# Designing a minibinder against a Rieske protein

The target is a Rieske (2Fe-2S) protein from Actinomycetes: MAWTDVASLDELWEGDVLEVIAGPDRVLVAHLPGGVLRAYQATCPHSEFPLVDGAIEDGVLTCAAHHWEFDLTTGESLNPSDCRLYRFPVRAAGERILVGIPSDGVRHYNRCRGGATASSAGGRFR

The starting design is an 87-residue helical minibinder: SKSMYRQVGEALQNLPPEEAIERIEEIFEEEGYEKYPPELVREMFRELREVLEERRAAGDSNAEILKELKKVLQKYFRKYRRMLRLQ

Predicted structure:
Amino acid sequence: MAWTDVASLDELWEGDVLEVIAGPDRVLVAHLPGGVLRAYQATCPHSEFPLVDGAIEDGVLTCAAHHWEFDLTTGESLNPSDCRLYRFPVRAAGERILVGIPSDGVRHYNRCRGGATASSAGGRFR
Amino acid sequence: SKSMYRQVGEALQNLPPEEAIERIEEIFEEEGYEKYPPELVREMFRELREVLEERRAAGDSNAEILKELKKVLQKYFRKYRRMLRLQ
């Protein structure tokens, strides 16, 4: 596990998301109610579109490309309901945000249920 | 010492909407034009004032108005970060 200092907590207000680079990965960091931090693979599994450009309402991120919806607390898709964002460890250390990158040699990508796996640029969805 | 983001956040937390916008404008005159294009900053303040006027006319509370002003500020901070990400 390699911990990367990616941003200041000052830059990420509650209810917002930030895209950062942590090693080989683009990471979406979400600041949820109650001081909760979550970190996910930053690319929409449907279209490779940056999730950071999506609209956020009540902890739900809507991707700008095709309006897929993701629960930022769990990383699960809500509409359609068959995808899940890859989740990175994340924590605050003082005012700094640290993201953990696994040293497992595996690609960290988003996954969809229903017989299709989102792979590199555009895995099939059902 | 304090970052611009923290100073803006404190203004939204501690001041009524009209005073918060004035304070944020002072912060941007001191630091924001070094970080954001002037056109973007001008557009942001135009939108902040439009939201204030609309919500006052609707009878929204100070807390409701400040929440909407925060959304506008977050939108423009995301645009800045996107610009940096692409350079």
């Amino acid at each position: 596990m390699a911990w990367t200092d990616v941003a200041s907590l000052d830059e990420l207000w509650e209810g917002d998301v930030l895209e950062v680079i942590a090693g080989p990965d683009r990471v979406l960091v979400a600041h949820l109610p109650g001081g909760v931090l979550r970190a996910y693979q930053a690319t929409c599994p449907h279209s490779e579109f940056p999730l950071v450009d999506g609209a956020i309402e009540d902890g739900v991120l809507t991707c700008a490309a095709h309006h897929w919806e993701f629960d930022l607390t769990t990383g699960e898709s809500l509409n359609p309901s068959d995808c899940r964002l890859y989740r990175f460890p994340v924590r605050a250390a003082g005012e700094r945000i640290l993201v953990g990158i696994p040293s497992d040699g595996v690609r960290h990508y988003n996954r969809c249920r229903g017989g299709a796996t989102a792979s590199s640029a555009g895995g099939r969805f059902r | 010492s304090k970052s611009m983001y923290r100073q803006v956040g404190e203004a939204l937390q501690n001041l009524p909407p009209e005073e918060a916008i004035e304070r944020i404008e002072e912060i941007f005159e001191e630091e924001g034009y070094e970080k954001y294009p002037p056109e973007l900053v001008r557009e942001m303040f135009r939108e902040l004032r439009e939201v204030l006027e609309e919500r006052r006319a609707a009878g929204d509370s100070n807390a409701e108005i400040l929440k909407e002003l925060k959304k506008v500020l977050q939108k423009y901070f995301r645009k800045y970060r996107r610009m940096l990400r692409l350079q």

The site includes a target loop carrying D10, E11 and W13, the strand that follows through D16 and L18, and a nearby patch around D53. At the start, binder helices 1 and 4 both touch target W13, while binder arginines pair with the surrounding acidic side chains.

All structures here are computed, and each reported effect rests on a model's assessment of the interface, with nothing measured. Each variant is compared with the current lead, initially the starting design. Mutations are always in the binder, and target residues are marked as such.

## The target loop and its neighboring strand

What happens when the starting design takes Y5H, K71L and R81K?

Prediction: The variant performs about equally in silico and is not carried forward. On helix 1, H5 keeps the tyrosine's contact with target E11 but loses target D10. On helix 4, K81 still rests against target L18 without arginine's salt bridge to target D16, and position 71 gives up only a glancing contact. A new hydrogen bond from binder K70 to the target E14 backbone may offset these losses.

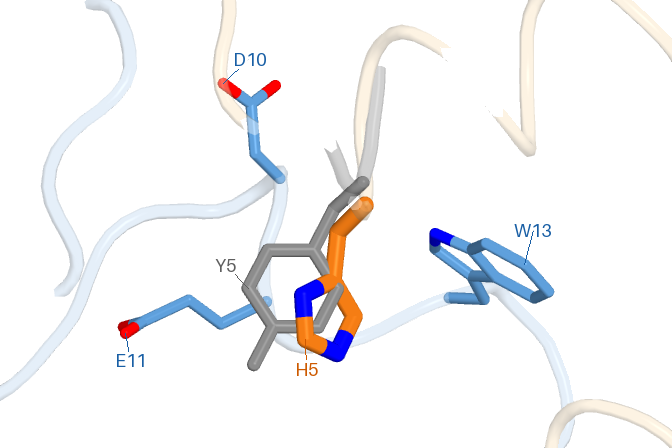
Y5H beside target D10, E11 and W13, with the old side chain gray, the new one orange and target residues blue. In every panel, a dashed line is a polar contact in that particular model; a bond that most other predictions lack is treated as absent in the text.

How does the pair G9K and K70V fare?

Prediction: It is predicted to boost binding, and the variant becomes the current lead. G9 on helix 1 only grazes target W13, whereas lysine has a long hydrocarbon stem that lies against the ring. V70 keeps the contact K70 made with that tryptophan, and binder Q74 gains a hydrogen bond to the target E14 backbone. Fuller coverage of the ring is a plausible explanation, though neither mutation is tested alone.

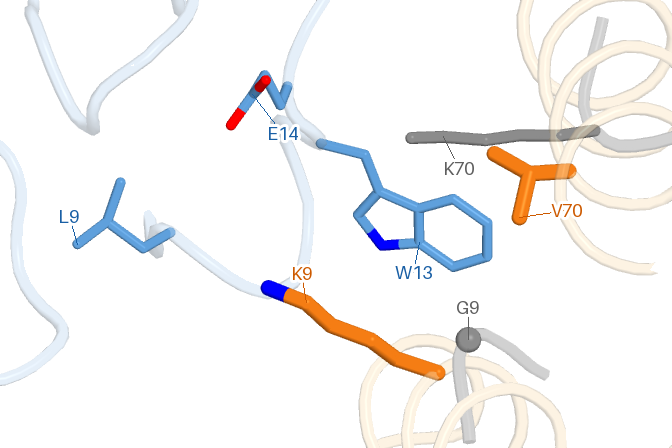
K70V and G9K near target L9, W13 and E14.

What follows from L12R together with R85K?

Prediction: This variant underperforms in silico, so the lead stands. R12 still touches target W13, but brings a charge where leucine offered a purely nonpolar surface. Near the end of helix 4, K85 forms a salt bridge with target E19 in place of arginine's with target D53. Binder R78 also loses its hydrogen bond to the target V52 backbone. Either mutation could be responsible.

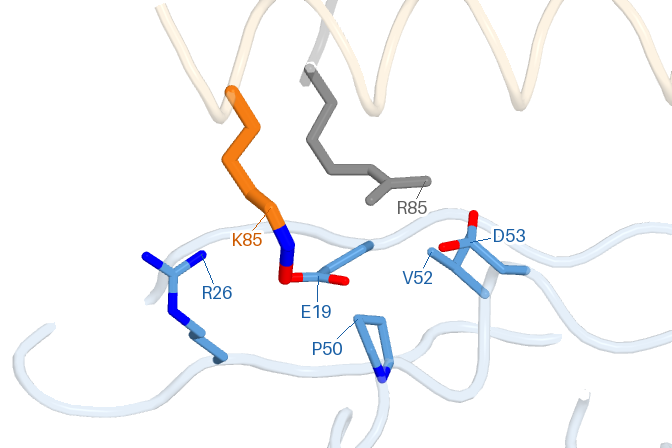
R85K among target E19, R26, V52 and D53.

What is the effect of Q13E, E31Q and Q74I?

Prediction: The trio is predicted to boost binding greatly, and this variant takes over as the current lead. Binder positions 13 and 31 make no lasting target contact before or after. On helix 4, I74 trades glutamine's hydrogen bond to the target E14 backbone for packing across target W13, G15 and D16.

Binder R81 gains a hydrogen bond to the target V17 backbone, S3 bonds to target D10 and R82 settles against target D53, while R78 loses its salt bridge to target D16. The nonpolar, branched isoleucine is the likeliest cause of the improvement, although it is not isolated.

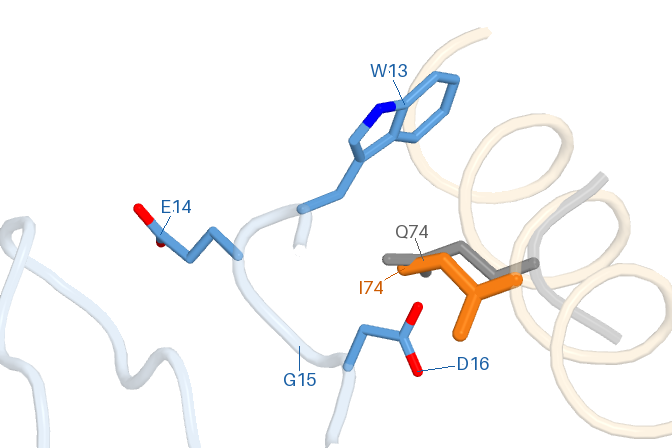
Q74I against target W13, E14, G15 and D16.

Do E47D, V70K and Y80R make a difference?

Prediction: Computed binding is essentially unchanged, and the lead keeps V70. Binder positions 47 and 80 have no steady target contact in either form. The restored K70 touches target W13 just as valine does, presumably through its hydrocarbon stem. Position 70 therefore seems to accept either residue, which hints that G9K mattered more in the earlier pair.

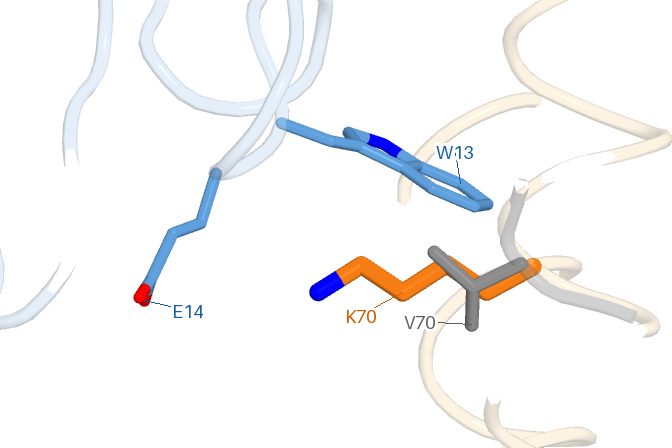
V70K beside target W13 and E14.

## The helix 4 arginines and the acidic patches

How does the design respond to R78F and R82F?

Prediction: It underperforms severely in silico, and the model cannot place the binder with confidence. In the lead, R78 donates hydrogen bonds to the backbone of target V52 and G54 and lies against target I56, while R82 touches target D53. Phenylalanine can neither donate those bonds nor complement an acidic surface, which may explain the result.

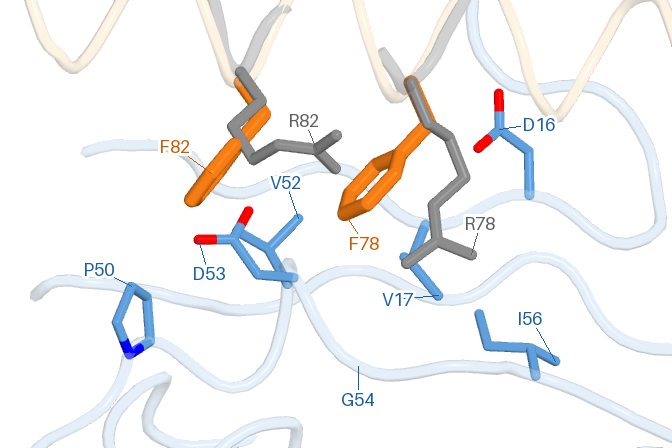
R78F and R82F overlaid on the lead's pose, near target V52, D53, G54 and I56.

What do R6F, L12A and L73K do together?

Prediction: They are predicted to diminish binding sharply, and the binder shifts position. On helix 1, R6 forms salt bridges with target D10 and E95, whereas F6 has no charge and touches target L9 instead. The small A12 loses target W13. K73 on helix 4 still reaches that ring, but binder K9 and V70 no longer do. Charge pairing and nonpolar packing are disturbed at once, so the cost cannot be divided between them.

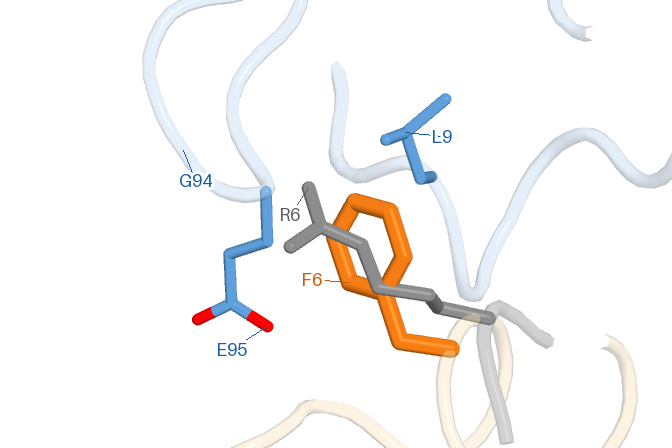
R6F near target L9, G94 and E95, with the old binder laid onto the new pose.

What about R6K, V70M and R81Y?

Prediction: A large loss of binding is predicted, again with a shifted pose. K6 keeps the salt bridge to target E95 but not to target D10, and M70 stays on target W13. In the lead, R81 engages target D16, the V17 backbone and L18, whereas Y81 lies against target D10 and E11. Binder K9 and L12 both leave the tryptophan. The two arginines may help hold the binder in register, each by reaching several partners.

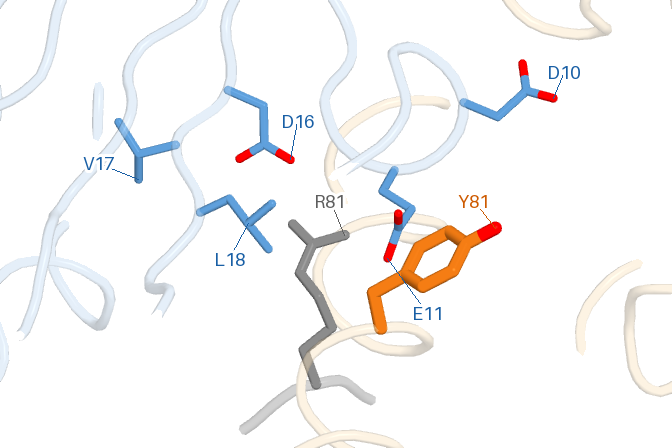
R81Y with target D10, E11, D16, V17 and L18.

Where do R78K and R85L leave the design?

Prediction: The variant underperforms by a wide margin in silico. K78 keeps the hydrogen bond to the target G54 backbone but loses target V52 and I56. Lysine preserves the charge, yet lacks arginine's broad guanidinium group, which can span neighboring carbonyls. L85 touches target E19 and cannot replace the salt bridge to target D53. Binder L73 also loses contact with target W13.

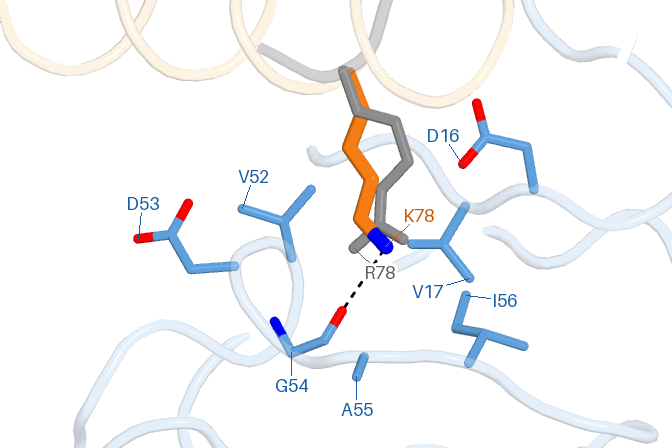
R78K near target V52, D53, G54 and I56.

## Around target W13

What comes of combining L12N with F77H?

Prediction: The pair is predicted to diminish binding strongly. L12 and F77 press on target W13 from helices 1 and 4. N12 makes no stable target contact, and H77 merely brushes target D16. The hydrogen bond from binder S3 to target D10 disappears too. Smaller, more polar side chains probably leave the tryptophan's nonpolar surface poorly covered.

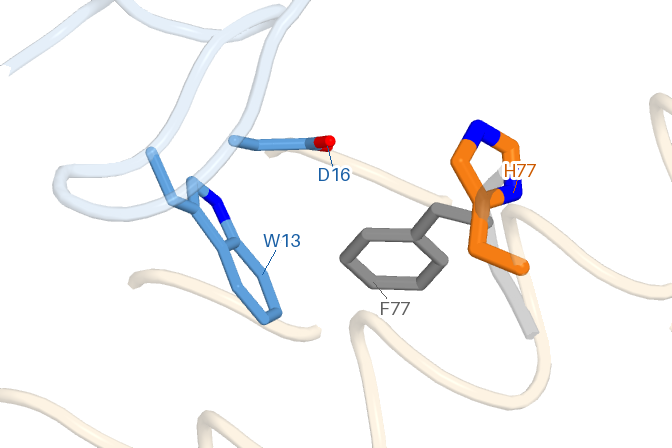
F77H beside target W13 and D16.

How do Y5L and K9L, both on helix 1, compare with the lead?

Prediction: They underperform in silico. Y5 lies against target D10 and E11, while the shorter L5 only skims those residues and target W13. L9 retains lysine's contact with the tryptophan, but removes a positive charge near an acidic loop. Either the looser packing or the missing charge could account for the drop.

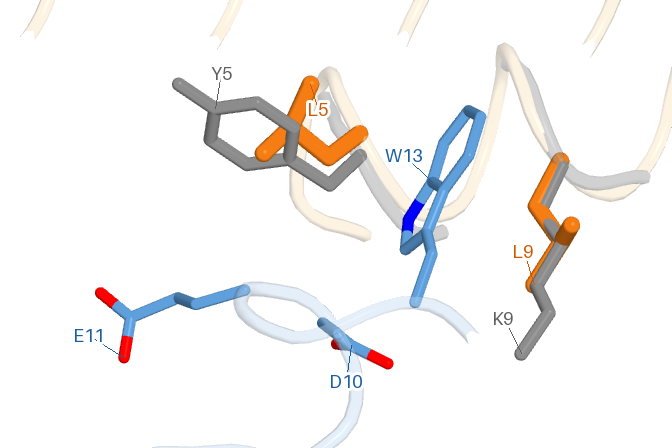
Y5L and K9L near target D10, E11 and W13.

What is the result of V70I with I74Y?

Prediction: Modelled binding is greatly diminished, and no reliable pose emerges. Both helix 4 positions touch target W13 in the lead, with I74 also fitting against target G15 and D16. V70I adds just one carbon, whereas I74Y places a large ring close to the target backbone. Crowding at position 74 is a reasonable guess, but there are no dependable contacts to check it against.

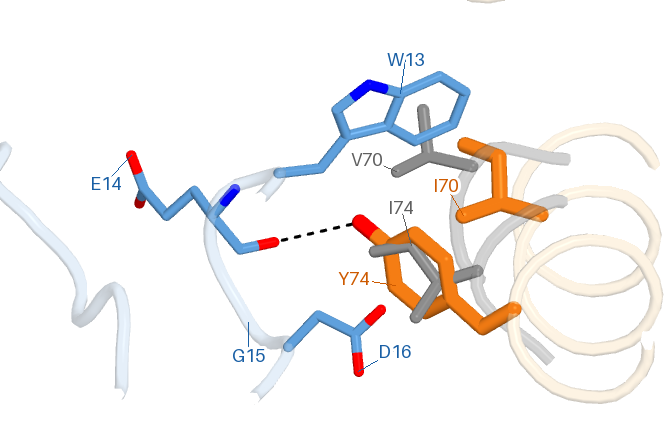
I74Y and V70I near target W13, E14, G15 and D16.

## The target strand and flanking contacts

How does R78K behave alongside R81H?

Prediction: This combination underperforms heavily in silico, leaving the binder's placement uncertain. The lead's two arginines bond to target backbone at V52, G54 and V17, and R81 also pairs with target D16. Lysine offers fewer hydrogen-bond donors, and histidine is shorter and usually uncharged. Weakening both attachments may leave helix 4 poorly anchored.

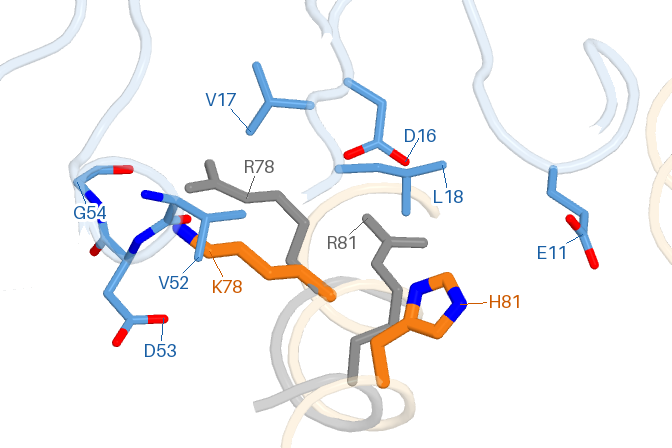
R78K and R81H overlaid on the lead's pose, near target D16, V17, L18, V52 and G54.

What happens with Y5P and I74A?

Prediction: The mutations are predicted to diminish binding markedly, and the model finds no convincing arrangement for the complex. Proline removes the ring that meets target D10 and E11 and may alter the start of helix 1. Alanine is probably too small to cover target W13, G15 and D16 as isoleucine does. Their separate contributions are unknown.

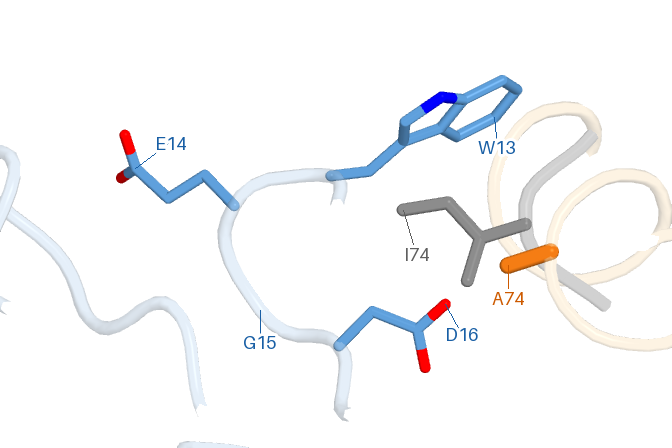
I74A beside target W13, E14, G15 and D16.

What does L12F do when paired with R81K?

Prediction: The variant substantially underperforms in silico. Although nonpolar, F12 fails to keep leucine's contact with target W13, so shape seems to matter here. K81 retains the salt bridge to target D16 but loses the target V17 backbone bond and the contact with target L18. R81K appeared earlier in a neutral variant, but that was before the lead had gained the backbone bond.

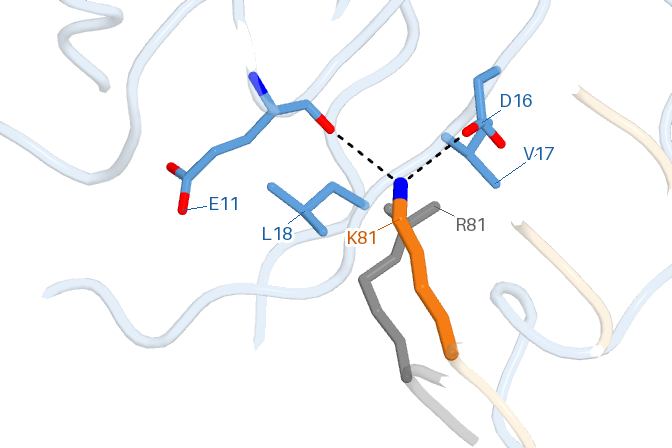
R81K near target E11, D16, V17 and L18.

How do Y33K and I74M affect the complex?

Prediction: They are predicted to diminish binding considerably. Position 33 on helix 2 has no steady target contact either way. M74 still touches target W13 and D16 but loses target G15, while binder R78 regains a salt bridge to target D16. Flexible methionine may fit less snugly than isoleucine. These modest contact changes hardly explain so large a drop, and Y33K could affect the binder's own fold.

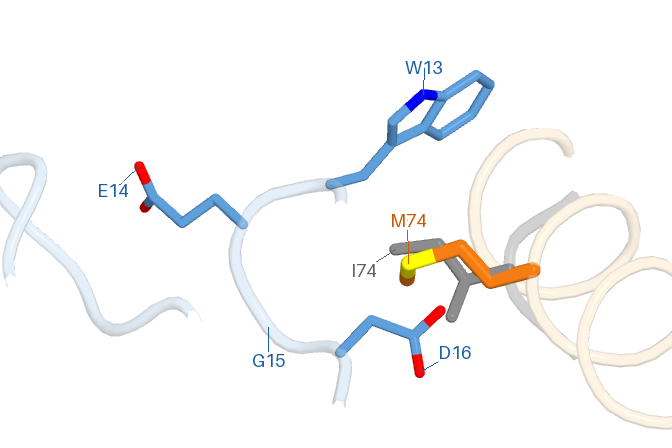
I74M against target W13, E14, G15 and D16.

What is the outcome of Y5L, F77Y and R82K?

Prediction: The variant underperforms in silico and is set aside. L5 touches target E11 but loses target D10, while K82 preserves the contact with target D53. Y77 leaves target W13 and only grazes target E11 and D16, and binder V70 loses the tryptophan as well. The added hydroxyl may suit this nonpolar cluster poorly, though Y5L also appears in another weaker variant.

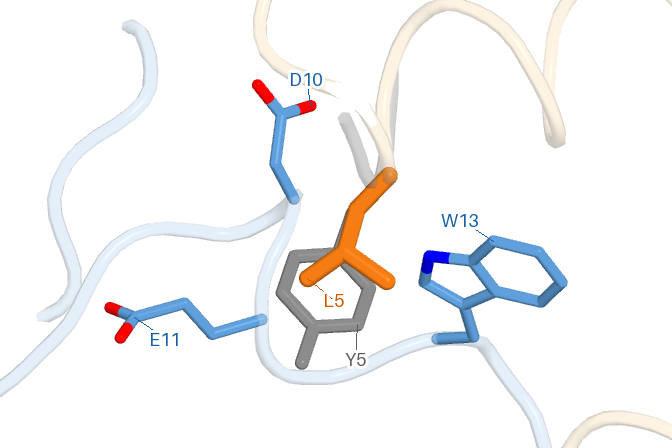
Y5L beside target D10, E11 and W13.

## What the target wants

The best design carries G9K, Q13E, E31Q, K70V and Q74I, and it far outperforms the start in silico, with a confidently predicted interface: SKSMYRQVKEALENLPPEEAIERIEEIFEEQGYEKYPPELVREMFRELREVLEERRAAGDSNAEILKELVKVLIKYFRKYRRMLRLQ

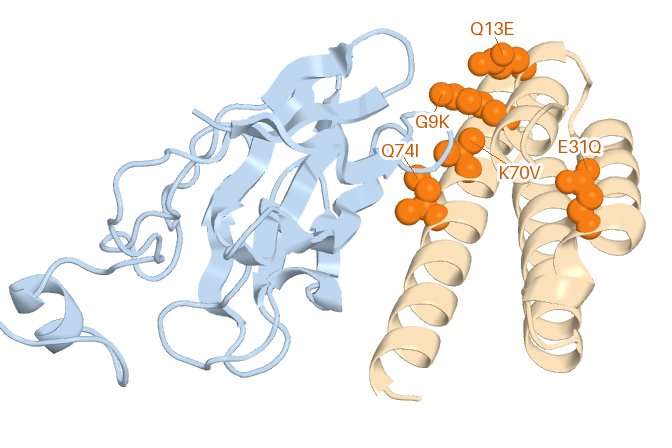
The final complex, with the target pale blue, the binder pale orange and side chains that differ from the start as orange spheres.

The predictions favor a close-fitting shell around target W13, made from binder V8, L12, L73, I74, F77, the stem of K9, and valine or lysine at position 70. Isoleucine appears best suited to position 74, where it also covers target G15 and D16.

Around that shell, the predictions favor arginines. Binder R6 pairs with target D10 and E95, R78 bonds to the target V52 and G54 backbone, and R81 engages target D16, V17 and L18. R82 and R85 meet target D53. Binder S3 and Y5 complete the contact with the acidic loop.

Changes to avoid in this design include polar, smaller or bulkier replacements at positions 12 and 74, polar groups at 77, and exchanging the arginines that reach several partners, even for lysine. Because every variant combines mutations, these preferences for individual positions remain inferences.